The target is an OmpA/MotB family protein from Clostridioides difficile, and the sequence used here may represent a single domain of it.

Target sequence: MDKNDKSNLEQDLKDKVNNSNLQNSVTVKDDSRGILLELDDSILFDSGISELKVDSKATLNKVYDMIKMMKNKIVIEGHTDNVPVKSSTHESNWDLSSSRAVSVVRYFVEEKGMDPRLFSATGCGEYQPLVSNETAKGRAENRRVNILITID

Its site combines a helical face, running from W94 to V109, with a strand from F119 to G123 and several neighboring loops. The starting design is a 66-residue minibinder.

Starting sequence: QENELTLDFDDLKDYGKAKPATFKADGKDLYFVGVMDKNKRLHLFPVPDDAELTDDELKKYVEKVQ

Backbone model:
């Protein structure tokens, strides 16, 4: 896919986000690997939890409608801030972020019937911050899940 | 209700290694190959539950991350 095709796909996804009333939940970004749909983790998960919130399913169903006809490889990335996880279930931010990413893959594959060979999950822990972790606002921005639509 | 990823994260901090991983939820298991890259990202690639994960097969997943 060349530069014009990527720009057209990015704009198409932005239009779909707006038309689906997702603009407060999903941010469409350019990424060197493709087009990135960024969601705050609080839309999908309670604190320290990797099971999807019931309310998150409405958002994910709309994202599914946006991507269901695509044959692109899709990477689900989990990201945390630098606060150590305090959970009996998850021993590290890698564990939490990986488990969250897998939960989203599982939703698309098992609930929506997408081909699992299109997906991978990535747990990034705290090691890929968007902004400084020194403020509460920065930490909130770093707590996110990315849905990367890869473009070869 | 609890999701659980089983993988030896300490060994995977040595990037360039690939290991099987299991994710458990609601009494159901999903199987992956986990690979740590040099930027401390843990990549999880779904595999069938009957996948043959020989050393040669695991090397293919390391190459996907390189």
């Amino acid at each position: 896919m060349d530069k014009n095709d990527k720009s057209n796909l990015e704009q198409d996804l932005k239009d779909k986000v707006n038309n689906s009333n997702l603009q407060n939940s999903v941010t469409v970004k350019d990424d060197s690997r493709g087009i990135l749909l960024e969601l705050d983790d609080s839309i999908l998960f309670d604190s320290g939890i990797s099971e999807l919130k019931v309310d998150s399913k409405a958002t994910l169903n709309k994202v599914y409608d946006m991507i269901k006809m695509m044959k692109n490889k899709i990477v689900i990335e989990g990201h945390t801030d630098n606060v150590p996880v305090k959970s009996s279930t998850h021993e590290s931010n890698w564990d939490l972020s990986s488990s969250r990413a897998v939960s989203v893959v599982r939703y698309f594959v098992e609930e929506k019937g997408m081909d699992p060979r299109l997906f991978s999950a990535t747990g990034c822990g705290e090691y890929q911050p968007l902004v400084s972790n020194e403020t509460a606002k920065g930490r909130a921005e770093n707590r996110r899940v990315n849905i990367l639509i890869t473009i070869d | 209700q609890e999701n659980e990823l089983t993988l030896d994260f300490d060994d995977l901090k040595d990037y360039g290694k690939a290991k099987p991983a299991t994710f458990k939820a609601d009494g159901k298991d999903l199987y992956f190959v986990g690979v740590m890259d040099k930027n401390k990202r843990l990549h999880l690639f779904p595999v069938p539950d009957d996948a043959e994960l020989t050393d040669d097969e695991l090397k293919k997943y390391v190459e996907k991350v390189q």

The binder's third strand pairs with the target's strand, L42 and L44 forming backbone hydrogen bonds with G123 and A121, while its first helix and other strands meet the helical face. All structures and binding outcomes come from computation, and none is a laboratory measurement. Each step mutates the incumbent, the best design so far, and is compared with it.

In step 1, D14K is predicted to render the binder neither more nor less potent at binding the target. Neither aspartate nor lysine makes a stable target contact from this loop position, which probably explains why the charge reversal matters so little. Binder L5 and F23 pick up contacts with target S98 and R106, without evident benefit. The starting design remains the incumbent.

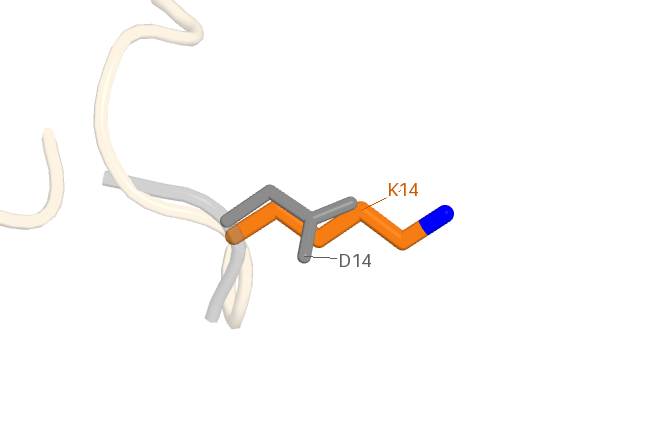
D14K, with no target residue near enough to draw; close-ups show the old side chain in gray, the new one in orange and target residues in blue. Each close-up shows one of several predicted models, with close polar atoms joined by dashes; a bond that most other predictions lack is treated as absent in the text.

In step 2, the F23I variant is impaired in predicted binding. F23, in the first strand, lies against S99 and V102 of the target helix. With isoleucine, the complex cannot be placed reliably, so its new contacts are unknown. A smaller, branched side chain may be unable to cover the helix as the flat ring does. F23 stays.

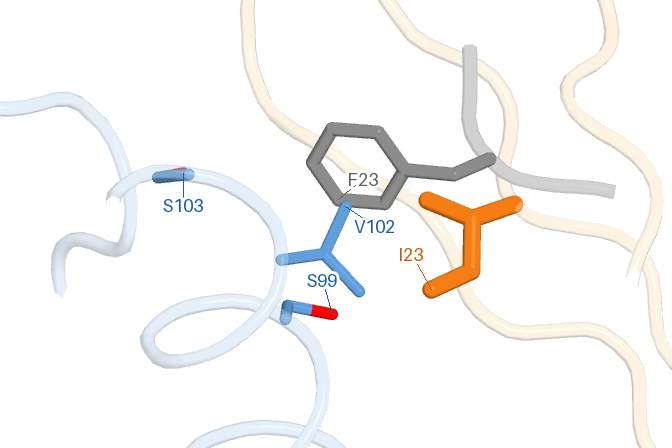
F23I beside target S99, V102 and S103.

As a result of L30M in step 3, predicted affinity increases. Leucine at this second-strand position touches target R106, whereas methionine reaches both R106 and V109. Binder F23 also extends its contacts to S103 and R106. The longer, flexible side chain plausibly fits better between the valine and the aliphatic stem of the arginine. L30M is carried forward.

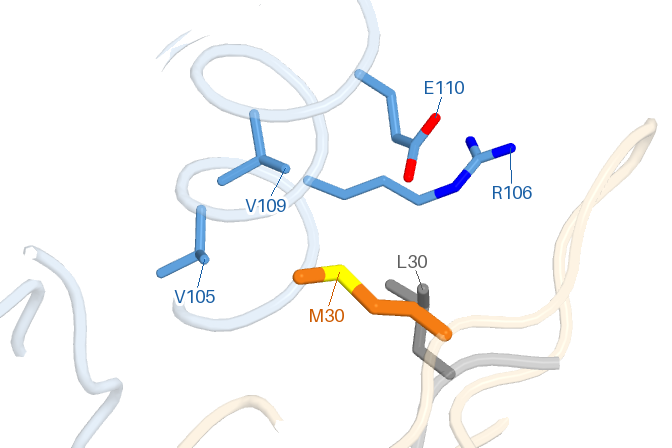
L30M with target V105, R106, V109 and E110.

Given F32M in step 4, the variant is expected to fall far short of the incumbent in binding the target. Both side chains contact target V102 from the second strand. Elsewhere, binder F23 loses S103 and P46 gains P116. These shifts hardly explain so large a drop, although the rigid ring may support the neighboring side chains better than methionine. F32 is retained.

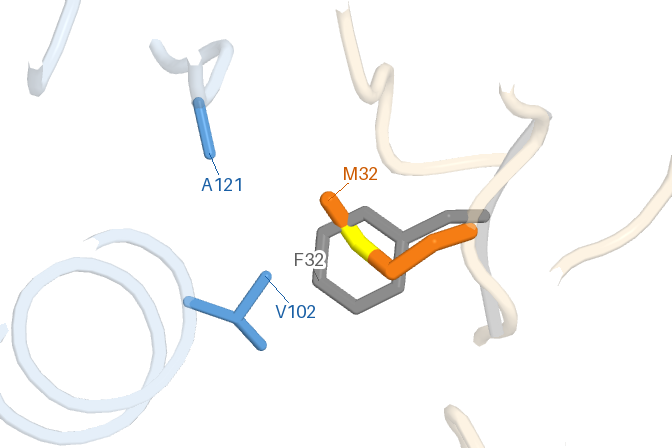
F32M near target V102 and A121.

If the binder takes on F9W in step 5, its predicted engagement with the target is enhanced. In the incumbent, F9 of the first helix touches target W94. Tryptophan contacts both W94 and D95, and binder L5 comes to rest against S98. The larger ring system probably covers more of this end of the target helix. The incumbent now carries L30M and F9W.

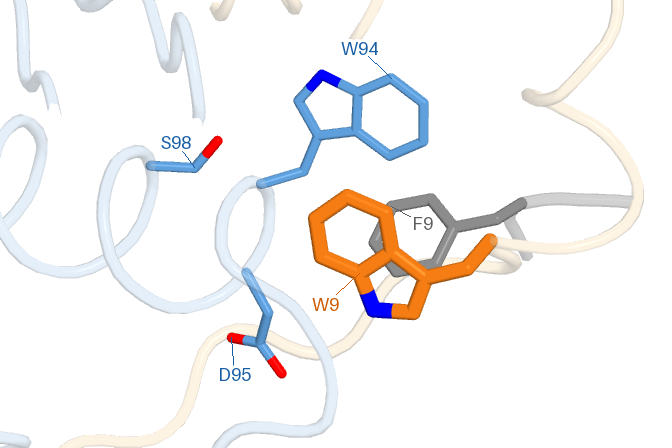
F9W with target W94, D95 and S98.

In step 6, L5Y renders the binder less potent in the predictions. L5, in the N-terminal loop, sits against target S98. Tyrosine meets D95 instead, and binder W9 loses its own contact with that residue, suggesting that the two rings compete for space. A new contact between binder K28 and target E110 does not compensate, and the mutation is dropped.

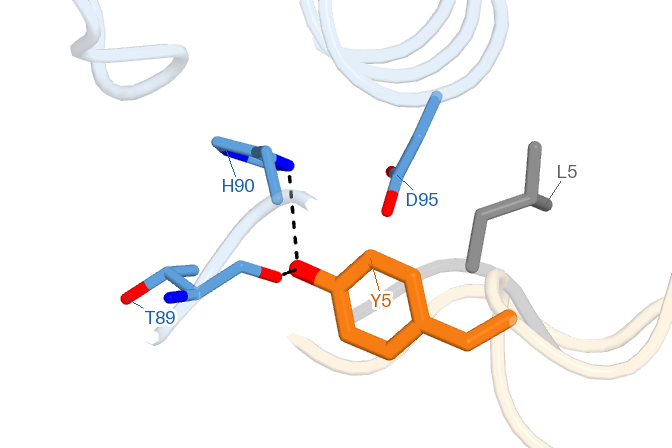
L5Y near target T89, H90 and D95, with the old binder overlaid on the new pose.

In step 7, the variant combining L5P, M30K and L42I is severely impaired in modelled binding. Proline gives up target S98 and only grazes S99. K30 keeps R106 and forms a salt bridge with E110, while I42 retains the backbone bond to G123 and adds contact with W94. However, binder F23 loses S103 and R106, and A25 also loses R106. Weaker coverage of the helix may outweigh the new salt bridge, but no single mutation can be blamed. All three are discarded.

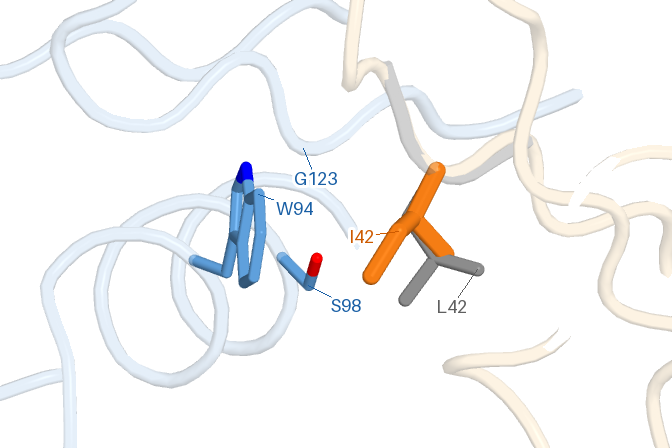
L42I, one of the mutations in this step, with target W94, S98 and G123.

As a result of W9N in step 8, computed affinity decreases. Tryptophan spans target W94 and D95, whereas the small, polar asparagine holds no lasting contact. Binder A25 also exchanges its packing against R106 for a backbone hydrogen bond. Together with step 5, this suggests that position 9 needs a large ring to cover the target surface. W9 stays.

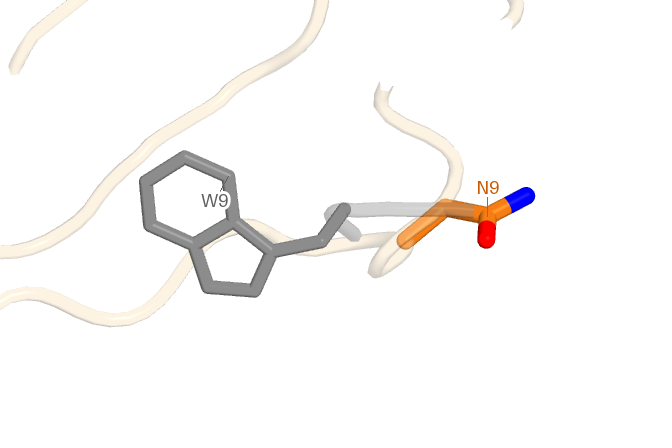
W9N, with the old binder overlaid on the new pose and no target residue near enough to draw.

Given N3H, L44F and P46K in step 9, the variant is expected to bind far less well than the incumbent. In the N-terminal loop, histidine trades the hydrogen bond with target S103 for contact with E51. F44 preserves the strand pairing and packing at A121 and also reaches S98 and V102. K46 loses proline's contact with F119 and only brushes P116. The lost contacts or crowding by the new ring could be responsible, and the incumbent stands.

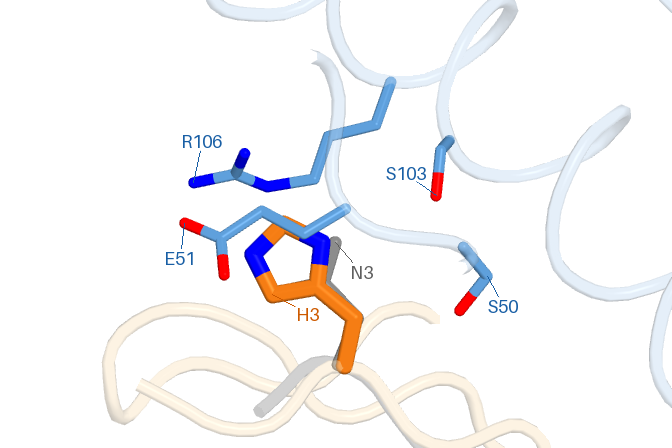
N3H, one of the mutations in this step, with target S50, E51, S103 and R106.

If the binder takes on F45L in step 10, its engagement with the target will likely be impaired. F45, in the third strand, rests on target S120, which leucine scarcely reaches. Binder P46 gains contact with S120, while F23 loses S103. The broad ring appears to cover this part of the target strand better, and it is kept.

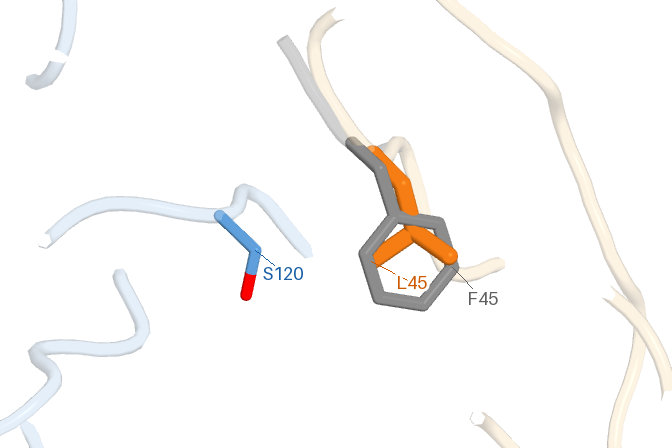
F45L beside target S120.

In step 11, M30I is predicted to render the binder much less potent. Isoleucine still contacts target R106, but binder L5 loses S98 and F23 loses S103. Since methionine also outperforms leucine here, hydrophobicity alone seems insufficient. A shorter side chain that branches next to the backbone may alter how the binder sits on the helix. M30 remains.

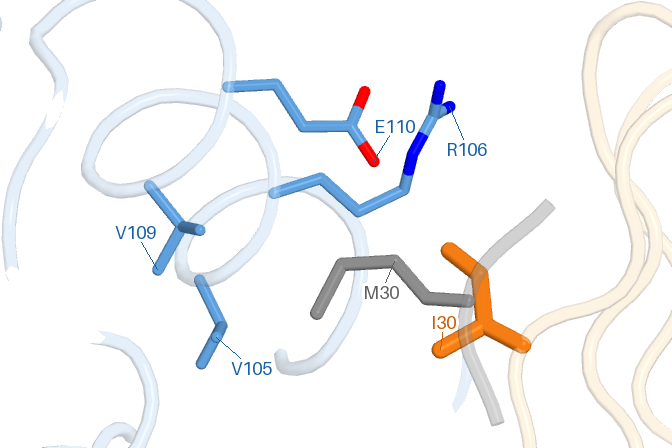
M30I with target V105, R106, V109 and E110.

In step 12, the E2S variant is essentially unchanged in predicted binding. Glutamate makes only glancing contact with target T89, and serine is similarly marginal at E51 and T89. This loop position appears too peripheral for the loss of charge to matter. The mutation is not adopted.

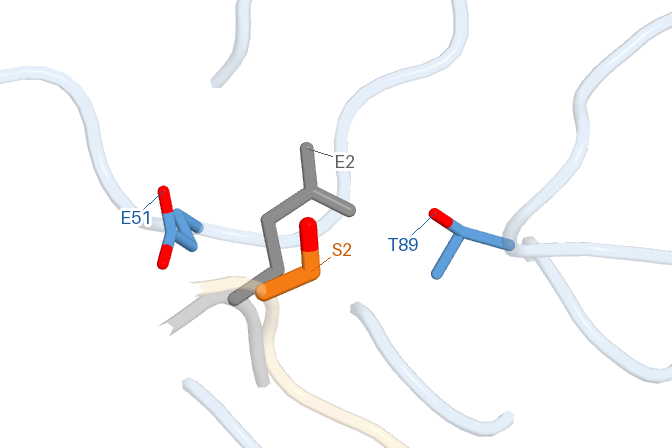
E2S near target E51 and T89.

As a result of A25D in step 13, predicted affinity decreases. A25, in the first strand, lies against target R106. Aspartate keeps this contact and adds a salt bridge, but binder F23 loses S99. The cost of stripping water from a carboxylate, or a shift of the nearby ring, may exceed the benefit of pairing charges. Alanine is retained.

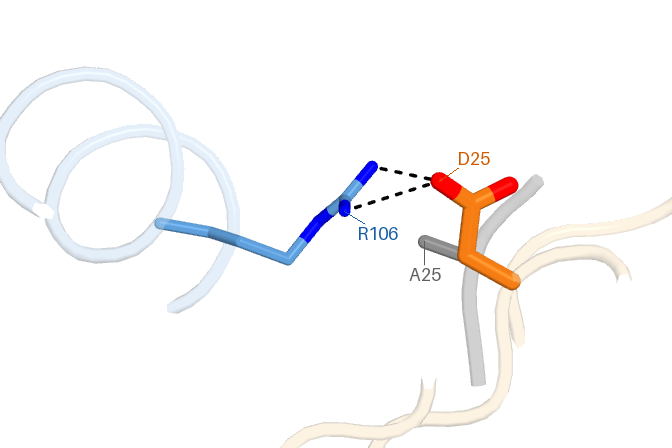
A25D beside target R106.

Given K40S in step 14, the variant is expected to fall short of the incumbent. Both residues form a backbone hydrogen bond with target W94 from the third strand, and both touch W94 and Y127. The contacts therefore do not explain the result, though lysine's long chain may cover the aromatic rings more fully. K40 stays.

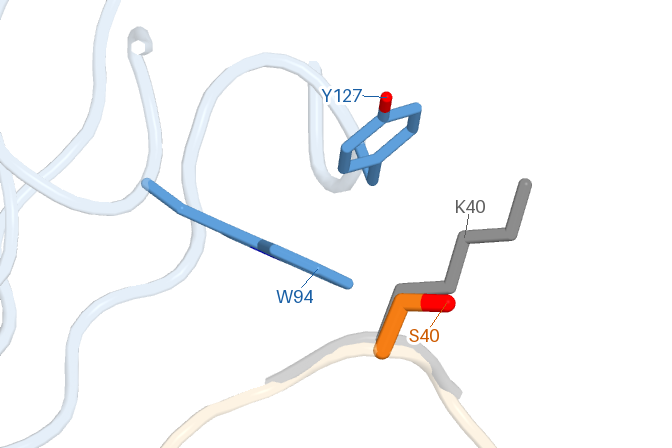
K40S with target W94 and Y127.

If the binder takes on L5I, M36A and L44A in step 15, its engagement will likely be greatly impaired. I5 leaves target S98 and only skims D95 and S99. Shortening M36, in the second strand, removes its contact with W94. A44 keeps the backbone bond to A121 but no longer packs against it. Binder H43 gains a hydrogen bond with T122, while F23 loses S99 and R41 loses Q128. Reduced nonpolar packing is a plausible cause, although the individual effects cannot be separated. The set is rejected.

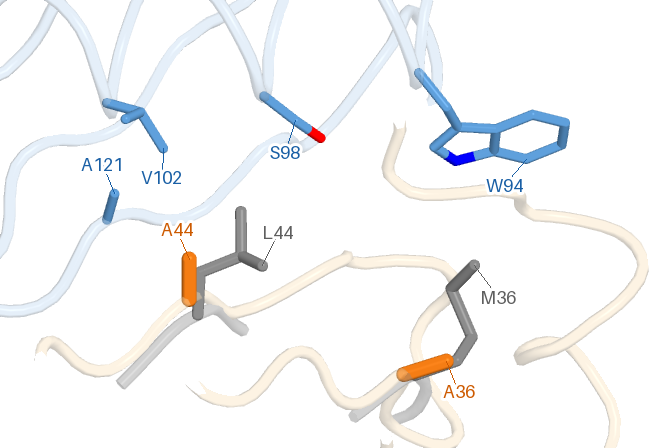
L44A and M36A with target W94, S98, V102 and A121.

In step 16, N3L, M36F and F45M together render the binder far less potent in the predictions. L3 contacts target E51 in place of the hydrogen bond to S103. F36 maintains contact with W94, M45 has little contact with S120, and binder F23 loses S103. The change at position 45 resembles that in step 10, but its share of this larger drop is unknown. None of the mutations is kept.

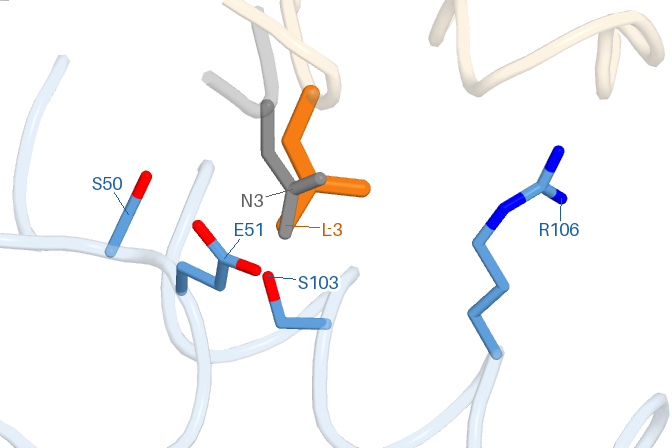
N3L, one of the mutations in this step, with target S50, E51, S103 and R106.

In step 17, the variant with L5V, R41L and L44Q is strongly impaired in computed binding. In the incumbent, L5 touches target S98, L44 lies against A121, and R41 in the third strand contacts T122, C124 and Q128 despite the nearby positive charge of R33. The variant yields no trustworthy binding arrangement. Removing arginine's reach or placing a polar amide at a nonpolar contact might disrupt the strand pairing, but neither is tested alone. The incumbent is unchanged.

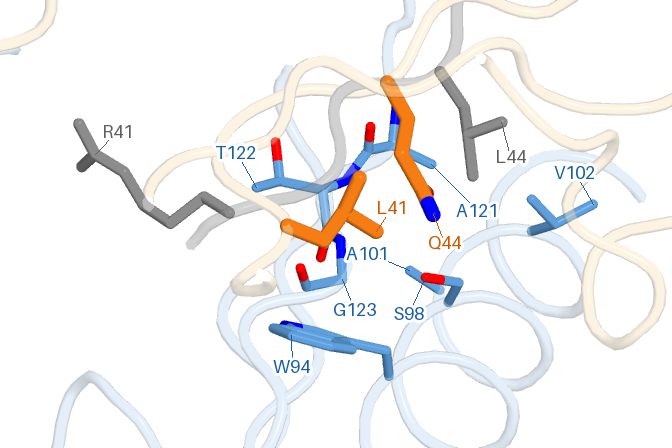
R41L and L44Q, with the variant overlaid on the earlier design's pose, near target W94, S98, A101, V102, A121, T122 and G123.

As a result of E4V, E57V and K59Q in step 18, predicted affinity increases. E4 has no persistent target contact, whereas valine lies against the target loop at T89 and H90. The binder's N-terminal loop also rearranges: N3 and L5 form backbone hydrogen bonds with S50 and S99, giving up their contacts with S103 and S98. Binder D26 moves near the like-charged E111. Positions 57 and 59, in the second helix, have no stable target contact before or after. E4V is thus the most direct explanation, but it is not isolated, and indirect effects of the others remain possible. All three are carried forward.

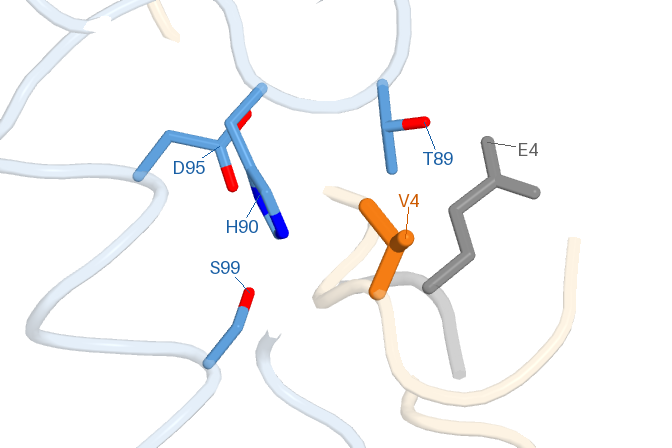
E4V with target T89, H90, D95 and S99.

The best design overall carries E4V, F9W, L30M, E57V and K59Q. It is predicted to bind far better than the starting design, and its interface is modelled with confidence.

Final sequence: QENVLTLDWDDLKDYGKAKPATFKADGKDMYFVGVMDKNKRLHLFPVPDDAELTDDVLQKYVEKVQ

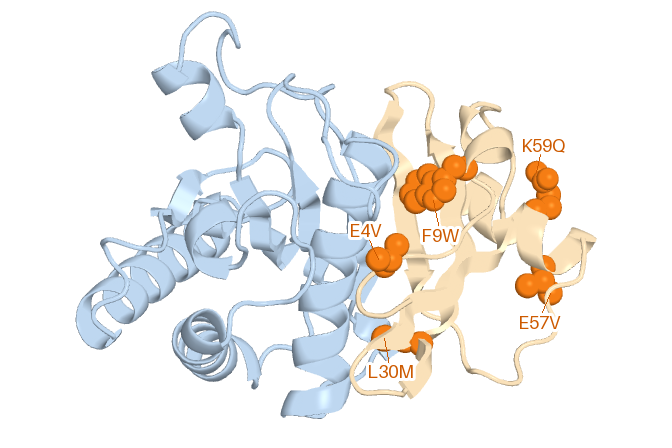
The final complex, with the target in pale blue, the binder in pale orange and side chains that differ from the start as orange spheres.

For this target, the predictions favor a binder that pairs with the strand at A121 and G123 while covering the adjacent helix with well-fitted nonpolar side chains. On the binder, they favor tryptophan at position 9 against W94 and D95, phenylalanines at 23 and 32 around V102, methionine at 30 near R106 and V109, and phenylalanine at 45 over S120. Alanine suits position 25, and lysine at 40 suits W94 and Y127. Valine at 4 appears useful against T89 and H90, though it is tested only in combination, as are replacements for the retained N3, M36, R41, L42, L44 and P46.

The predictions disfavor replacing the interface rings with smaller or more flexible side chains, and placing isoleucine at 30 or tyrosine at 5. Neither variant that introduces a salt bridge to the helix, from position 25 or 30, improves predicted binding, and charge changes at the peripheral positions 2 and 14 make little difference.